# Fitting a nanobody to a UPF0102 protein

The target is RBG1_1C00001G0953, a UPF0102 family protein from the candidate division Zixibacteria. The site combines a helix, an acidic loop and a hydrophobic patch rich in phenylalanine.

Target sequence: MISKTKLGNKGEKLAADFLKNSGMQILDKNFRYGHKEIDIIAKDKDTIVFVEVRARKSTKFGSAEESVTSRKQKLLIEAANFFISKNQLDCEGFRFDVVAIDMKAGPKILHIKNAFTA

Starting nanobody: QVQLVESGGGLVQAGDSLRLACAASGITSRILRMGWFRQAPGKEREYIARINVKSGSTYYADSVKGRYTISRDNAKNTAYLQMNSLKPEDTANYYCAARGYLTFPLVTGQYDYWGQGTQVTVSS

Predicted starting complex, target first:
């Protein structure tokens, strides 16, 4: 049985590989600001994408199950703004995505674009 | 709050130059990007140029590349659009826009703040 820490680390590597294979450039991983962490920061053409990774061994797996709470959205937006303030980004916009990974299904990946606008 | 006021529009002849200005006021330290759009009567609004405030990097639409230059005076919080070799098809209402930092709740548009526009008319 993989521990939660090892499962999370394995999930983040799978997510990064998935995003790269879909044509995104990985800019940073595990970016921290205060008590919040953005798992992956990537560039999708002209859009900077902040990615929340969820890796689990669960039968509940779908877009409705992967929503992000308003409290977490606010904290991730604060972290994203700190990243933006510290970098000279050449982009046209920003987006928040969720990459959910069912590790039990060897693995199955669900990529939810614009996950904060639900 | 950020307010944008365009100026410098007018009637010119084909081949002339014109310089538009977009003065930003309010909480201008939060502006990341300024851009220019235009809209002719009965047509969709066209994204034509932008400048990133910190890096100074620029974008131009193919329709204006080589003829238009965007610049910014950071001390005045003003973006400029230098338009050279104007053509009758450049006739439009020109709008300035600005993008700030992200807010909660998240708004997905490319630009958050818009000016009222300034008319440019290019006669033959």
């Amino acid at each position: 049985m993989i521990s939660k820490t090892k499962l999370g680390n394995k999930g983040e590597k799978l997510a990064a590989d998935f995003l790269k294979n879909s044509g995104m450039q990985i800019l940073d991983k595990n970016f921290r600001y205060g008590h919040k962490e953005i798992d992956i920061i990537a560039k999708d053409k002209d859009t900077i994408v902040f990615v929340e990774v969820r890796a689990r061994k669960s039968t509940k797996f779908g877009s409705a199950e992967e929503s992000v709470t308003s409290r977490k959205q606010k904290l991730l937006i604060e972290a994203a703004n700190f990243f933006i303030s510290k970098n000279q980004l050449d982009c046209e916009g920003f987006r928040f995505d969720v990459v959910a990974i069912d590790m039990k299904a060897g693995p199955k990946i669900l990529h939810i674009k614009n996950a904060f606008t639900a | 709050q950020v307010q944008l006021v365009e100026s410098g529009g007018g009637l010119v002849q084909a081949g002339d130059s014109l310089r538009l200005a977009c003065a930003a006021s309010g909480i201008t330290s939060r502006i990341l990007r300024m851009g220019w759009f235009r809209q002719a009567p009965g047509k969709e609004r066209e994204y034509i140029a932008r400048i990133n405030v910190k890096s100074g990097s620029t974008y131009y639409a193919d329709s204006v590349k080589g003829r238009y230059t965007i610049s910014r005076d950071n001390a005045k919080n003003t973006a400029y659009l230098q338009m050279n070799s104007l053509k009758p098809e450049d006739t439009a209402n020109y709008y300035c826009a600005a993008r700030g930092y992200l807010t909660f709740p998240l708004v997905t548009g490319q630009y958050d703040y818009w000016g009222q526009g300034t008319q440019v008319t290019v006669s033959s």

All structures and binding effects here come from computation, with no laboratory measurement behind them. Numbering is sequential along each chain, rather than by an antibody scheme. Each trial mutates the baseline, the best nanobody so far, and is compared with it. CDR1, CDR2 and CDR3 are the nanobody's binding loops.

## The acidic loop and the target's tail

Q: What does R33S+L106H do?

A: It is predicted to be strongly deleterious. In the baseline, CDR1's Arg33 hydrogen-bonds to the backbone of target Cys91 and Glu92, while CDR3's Leu106 rests against target Phe96 and Phe116. The mutant cannot be placed reliably. Serine may be too short and histidine too polar, but their effects cannot be separated.

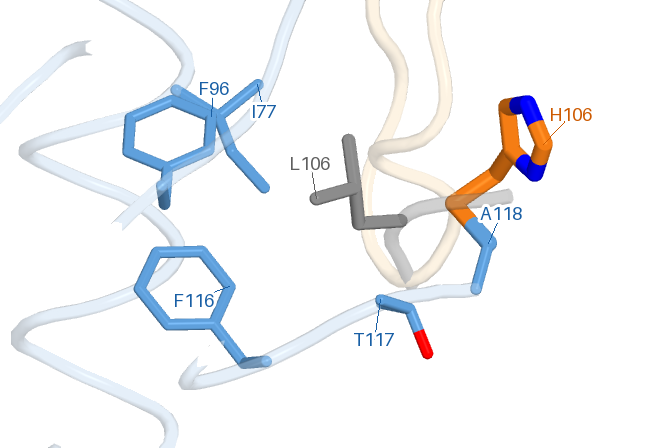
L106H near target Phe96 and Phe116, with the old side chain gray, the new one orange and target residues blue. Dashes in these pictures mark polar contacts in a single prediction; the text counts only contacts that most of the models share.

Q: How does N52K+T108V fare?

A: This pair is computed to be highly unfavorable. CDR2's Asn52 originally grazes target Leu89, Asp90 and Cys91, and CDR3's Thr108 leans on target Thr117. With no dependable model of the new complex, either mutation could be responsible.

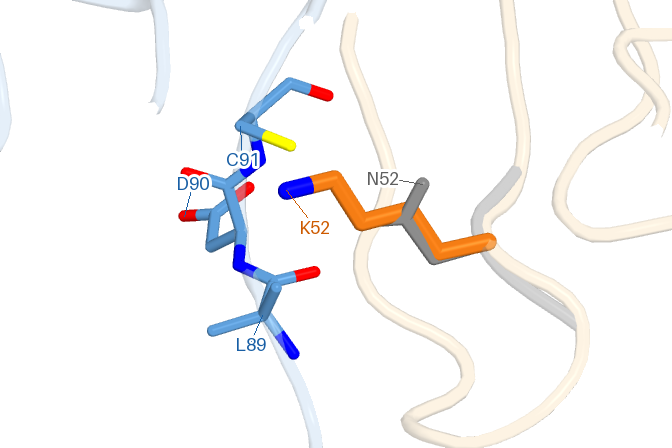
N52K, superimposed on the baseline pose, beside target Leu89, Asp90 and Cys91.

Q: What happens with S57Q in CDR2?

A: It is predicted to impair binding severely. The binder's Ser57 hydrogen-bonds to target Asp90, whereas the mutant finds no convincing binding position. Glutamine can also donate a hydrogen bond, so its extra length may be the problem.

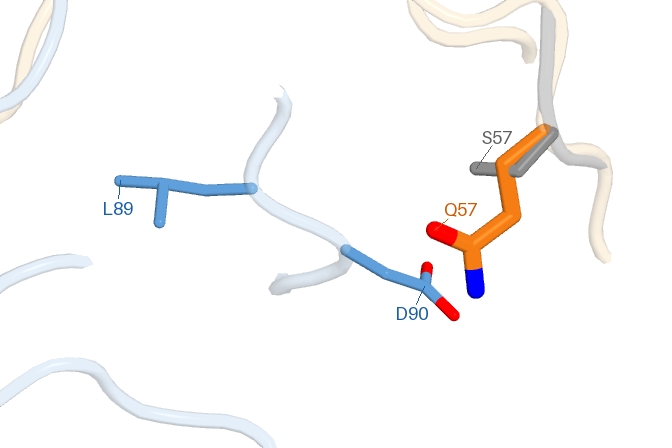
S57Q, overlaid on the baseline pose, with target Leu89 and Asp90.

## The helix and the loop beyond it

Q: What is the effect of K54D in CDR2?

A: The charge reversal is predicted to be strongly deleterious. The binder's Lys54 hydrogen-bonds to the backbone of target Ser85, near the helix's end; with aspartate, the docking becomes uncertain. A negative charge plausibly suits neither the exposed carbonyl oxygens there nor the acidic loop nearby.

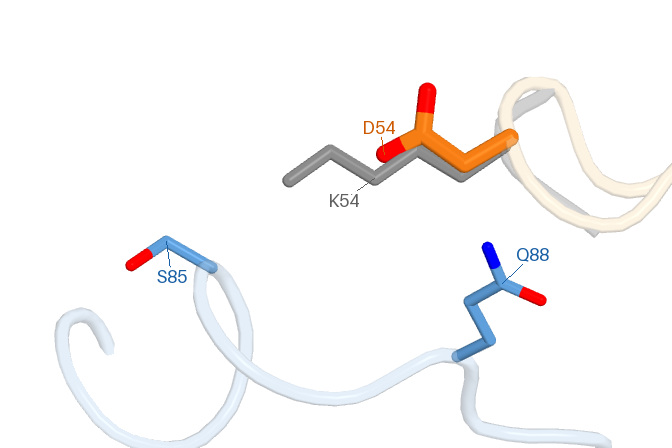
K54D, placed on the baseline pose, near target Ser85 and Gln88.

Q: What about F104N+Q110N in CDR3?

A: The combination is computed to be very unfavorable. The binder's Phe104 lies along target Ser70, Gln73, Lys74 and Ile77, while its Gln110 only brushes target Glu92. No trustworthy complex emerges afterward. Losing the broad ring seems the likelier cause, though it is not tested alone.

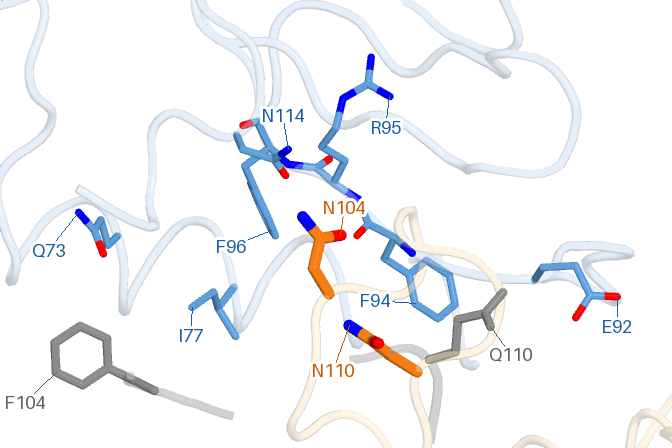
F104N+Q110N, overlaid on the baseline pose, with target residues including Gln73, Ile77 and Glu92.

Q: How does Y101I in CDR3 compare?

A: It is predicted to impair binding sharply. The binder's Tyr101 covers Asn81, Ile84 and Ser85 on the target helix, and the mutant has no reliable placement. Short, branched isoleucine probably cannot cover this partly polar surface as tyrosine does.

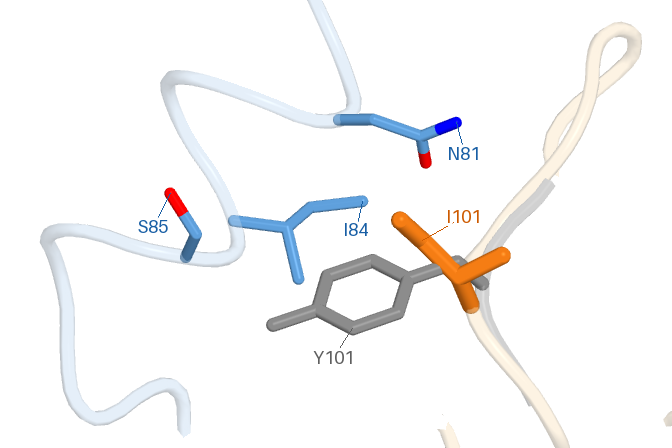
Y101I, superimposed on the baseline pose, against target Asn81, Ile84 and Ser85.

Q: What follows from N52G?

A: This mutation is predicted to be highly deleterious. The binder's Asn52 merely skims target Leu89, Asp90 and Cys91, yet glycine leaves the complex uncertain. Such light contacts do not explain the result; perhaps asparagine helps shape CDR2.

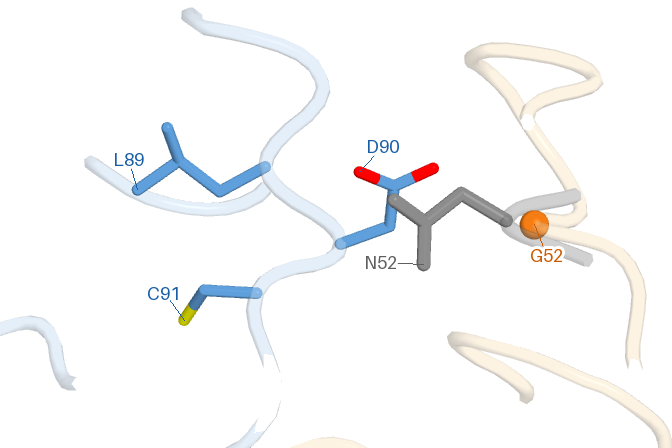
N52G beside target Leu89, Asp90 and Cys91.

Q: What does K54H do?

A: It is predicted to be neutral, so the starting design remains the baseline. Histidine gives up lysine's hydrogen bond to target Ser85 and just reaches target Gln88. Elsewhere, binder Leu106 gains a backbone-to-backbone hydrogen bond with target Ala118, which may compensate.

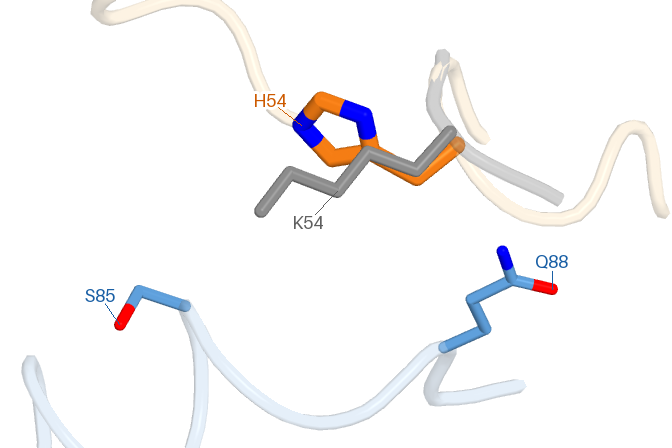
K54H with target Ser85 and Gln88.

## Around target Glu92 and along the helix

Q: How does R33H+F104Y fare?

A: The pair is predicted to improve binding, and both mutations enter the baseline. Binder His33 nestles against target Cys91 and Glu92 without arginine's hydrogen bonds, while binder Tyr104 keeps phenylalanine's helix contacts. Target Glu92 gains packing from binder Tyr59 and a hydrogen bond to its backbone from binder Arg99, although binder Arg50 loses its salt bridge to target Asp90. The smaller histidine may make room for Arg99, but neither mutation can be credited alone.

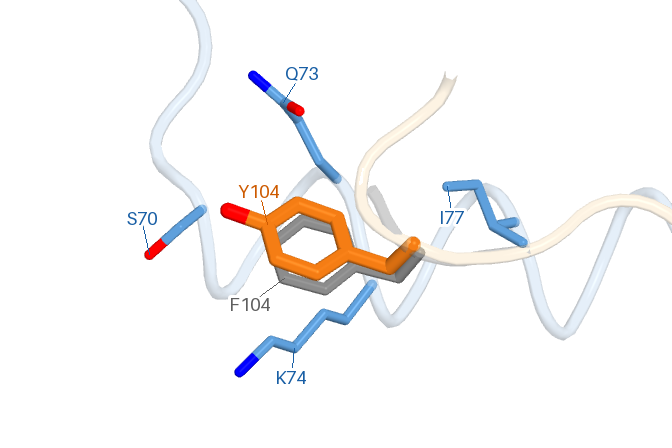
F104Y against target Ser70, Gln73, Lys74 and Ile77.

Q: What happens with S57D+R99Y?

A: It is computed to be strongly unfavorable. Binder Ser57 and Arg99 hydrogen-bond to target Asp90 and the Glu92 backbone, respectively, and the mutant's position is unresolved. Aspartate may repel the acidic loop, and tyrosine may fail to reproduce arginine's bond.

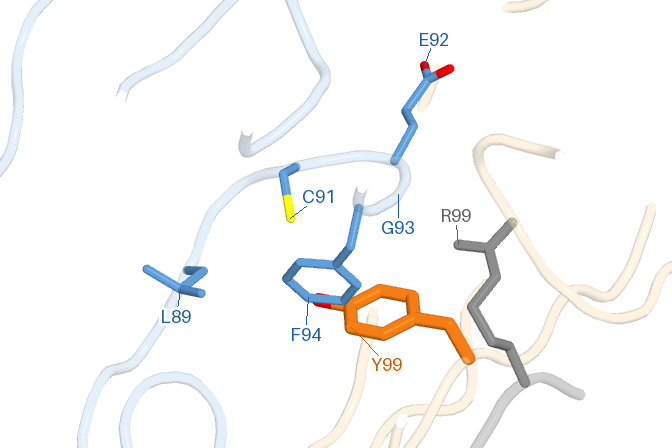
R99Y near target Cys91, Glu92 and Phe94.

Q: And Y101R+Y104F?

A: These mutations are predicted to impair binding greatly. Both binder tyrosines lie against the target helix, and no credible docking survives their replacement. Since phenylalanine occupies position 104 in the starting design, flexible, charged Arg101 is the stronger suspect, though the reversion may contribute.

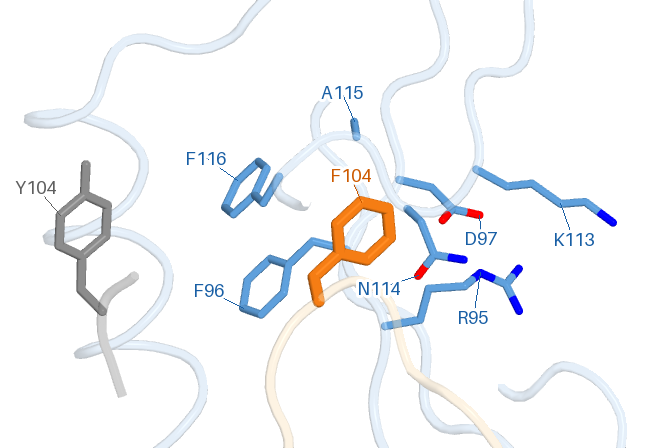
Y104F, overlaid on the baseline pose, with target residues including Arg95, Phe96 and Phe116.

## The CDR2 edge and the helix face

Q: What is the effect of S55G in CDR2?

A: It is predicted to be beneficial and joins the baseline. Serine lightly contacts target Gln88 and Leu89; glycine grazes only Gln88. Binder Arg50 now packs against target Glu92, while binder Tyr59 ceases to. These shifts offer no clear explanation, but glycine may let the loop turn more comfortably.

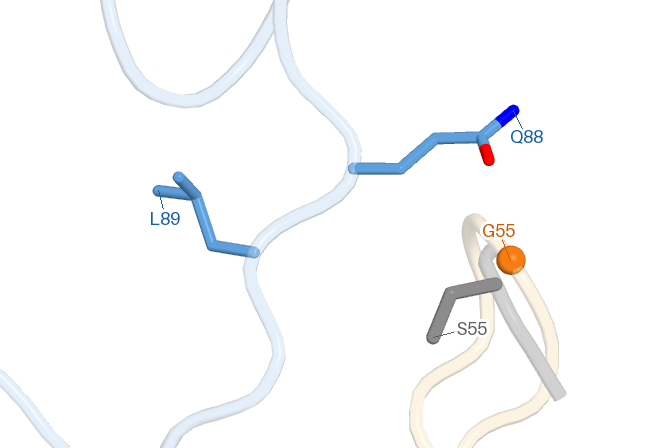
S55G beside target Gln88 and Leu89.

Q: How does Y104W compare?

A: The swap is predicted to be neutral, and tyrosine stays. Tryptophan covers the same target residues, Ser70, Gln73, Lys74 and Ile77, and adds a hydrogen bond to Gln73. That bond may gain little over bonding to water.

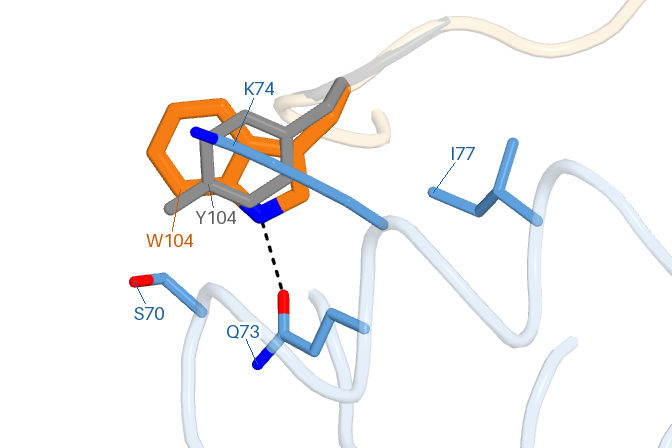
Y104W against target Ser70, Gln73, Lys74 and Ile77.

Q: What does N52Y+Y104Q do?

A: It is computed to be highly unfavorable. In this baseline, binder Asn52 hydrogen-bonds to the backbone of target Leu89, and binder Tyr104 rests on the helix. The mutant cannot be positioned with confidence. Losing that bond, the ring at 104, or both could explain it.

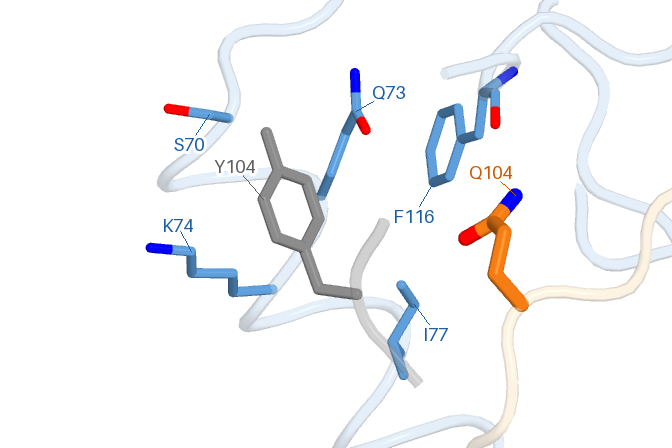
Y104Q, superimposed on the baseline pose, with target residues including Gln73, Lys74 and Ile77.

Q: What happens with K54F?

A: It is predicted to be strongly deleterious. Phenylalanine presses against target Gln88 in place of lysine's hydrogen bond to target Ser85. Binder Arg50 and Ser57 also lose their packing with target Glu92 and Asp90, respectively. Because histidine is tolerated without the Ser85 bond, the wider disturbance of CDR2 may matter more.

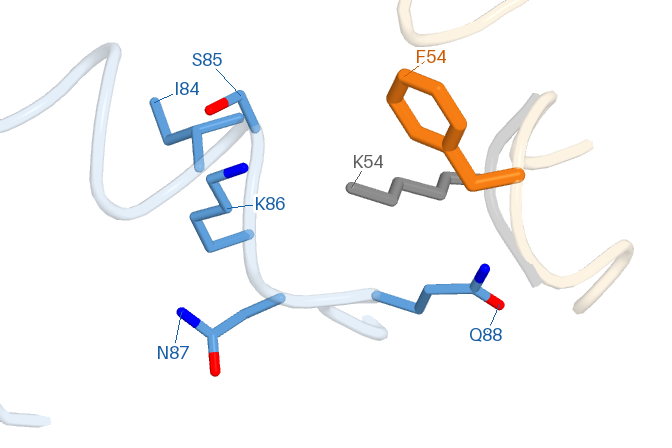
K54F near target Ile84, Ser85 and Gln88.

## The whole interface

The best design carries R33H+S55G+F104Y. It is predicted to improve binding greatly over the start, with a confidently modelled interface.

Final nanobody: QVQLVESGGGLVQAGDSLRLACAASGITSRILHMGWFRQAPGKEREYIARINVKGGSTYYADSVKGRYTISRDNAKNTAYLQMNSLKPEDTANYYCAARGYLTYPLVTGQYDYWGQGTQVTVSS

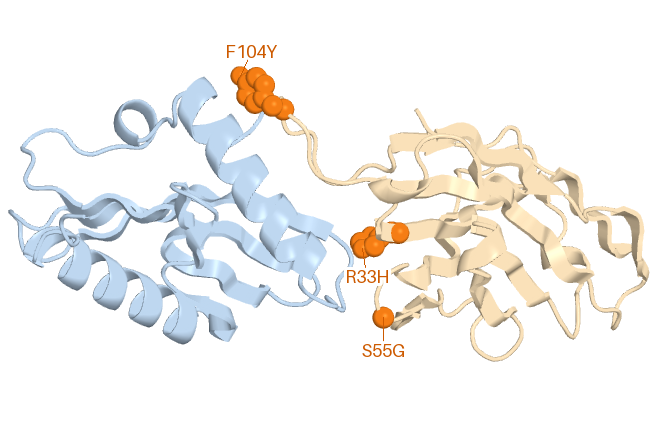
The final complex, with the target pale blue, the binder pale orange and side chains that differ from the start as orange spheres.

Along the target helix, the predictions favor aromatic binder residues: tyrosine at 101, and tyrosine or tryptophan at 104. The binder's Leu32, Leu102 and Leu106 cover the hydrophobic patch of target Ile84, Phe94, Phe96 and Phe116, although no trial isolates these leucines.

Around the acidic loop, they favor well-placed hydrogen-bond donors. Binder Tyr47, Arg50 and Arg99 engage target Glu92, with binder His33 packed alongside. CDR2 does best with asparagine at 52, lysine or histidine at 54, glycine at 55 and serine at 57.

The clearest changes to avoid, on these predictions, are glycine at binder position 52, aspartate or phenylalanine at 54, the longer glutamine at 57, and isoleucine in place of the ring at 101.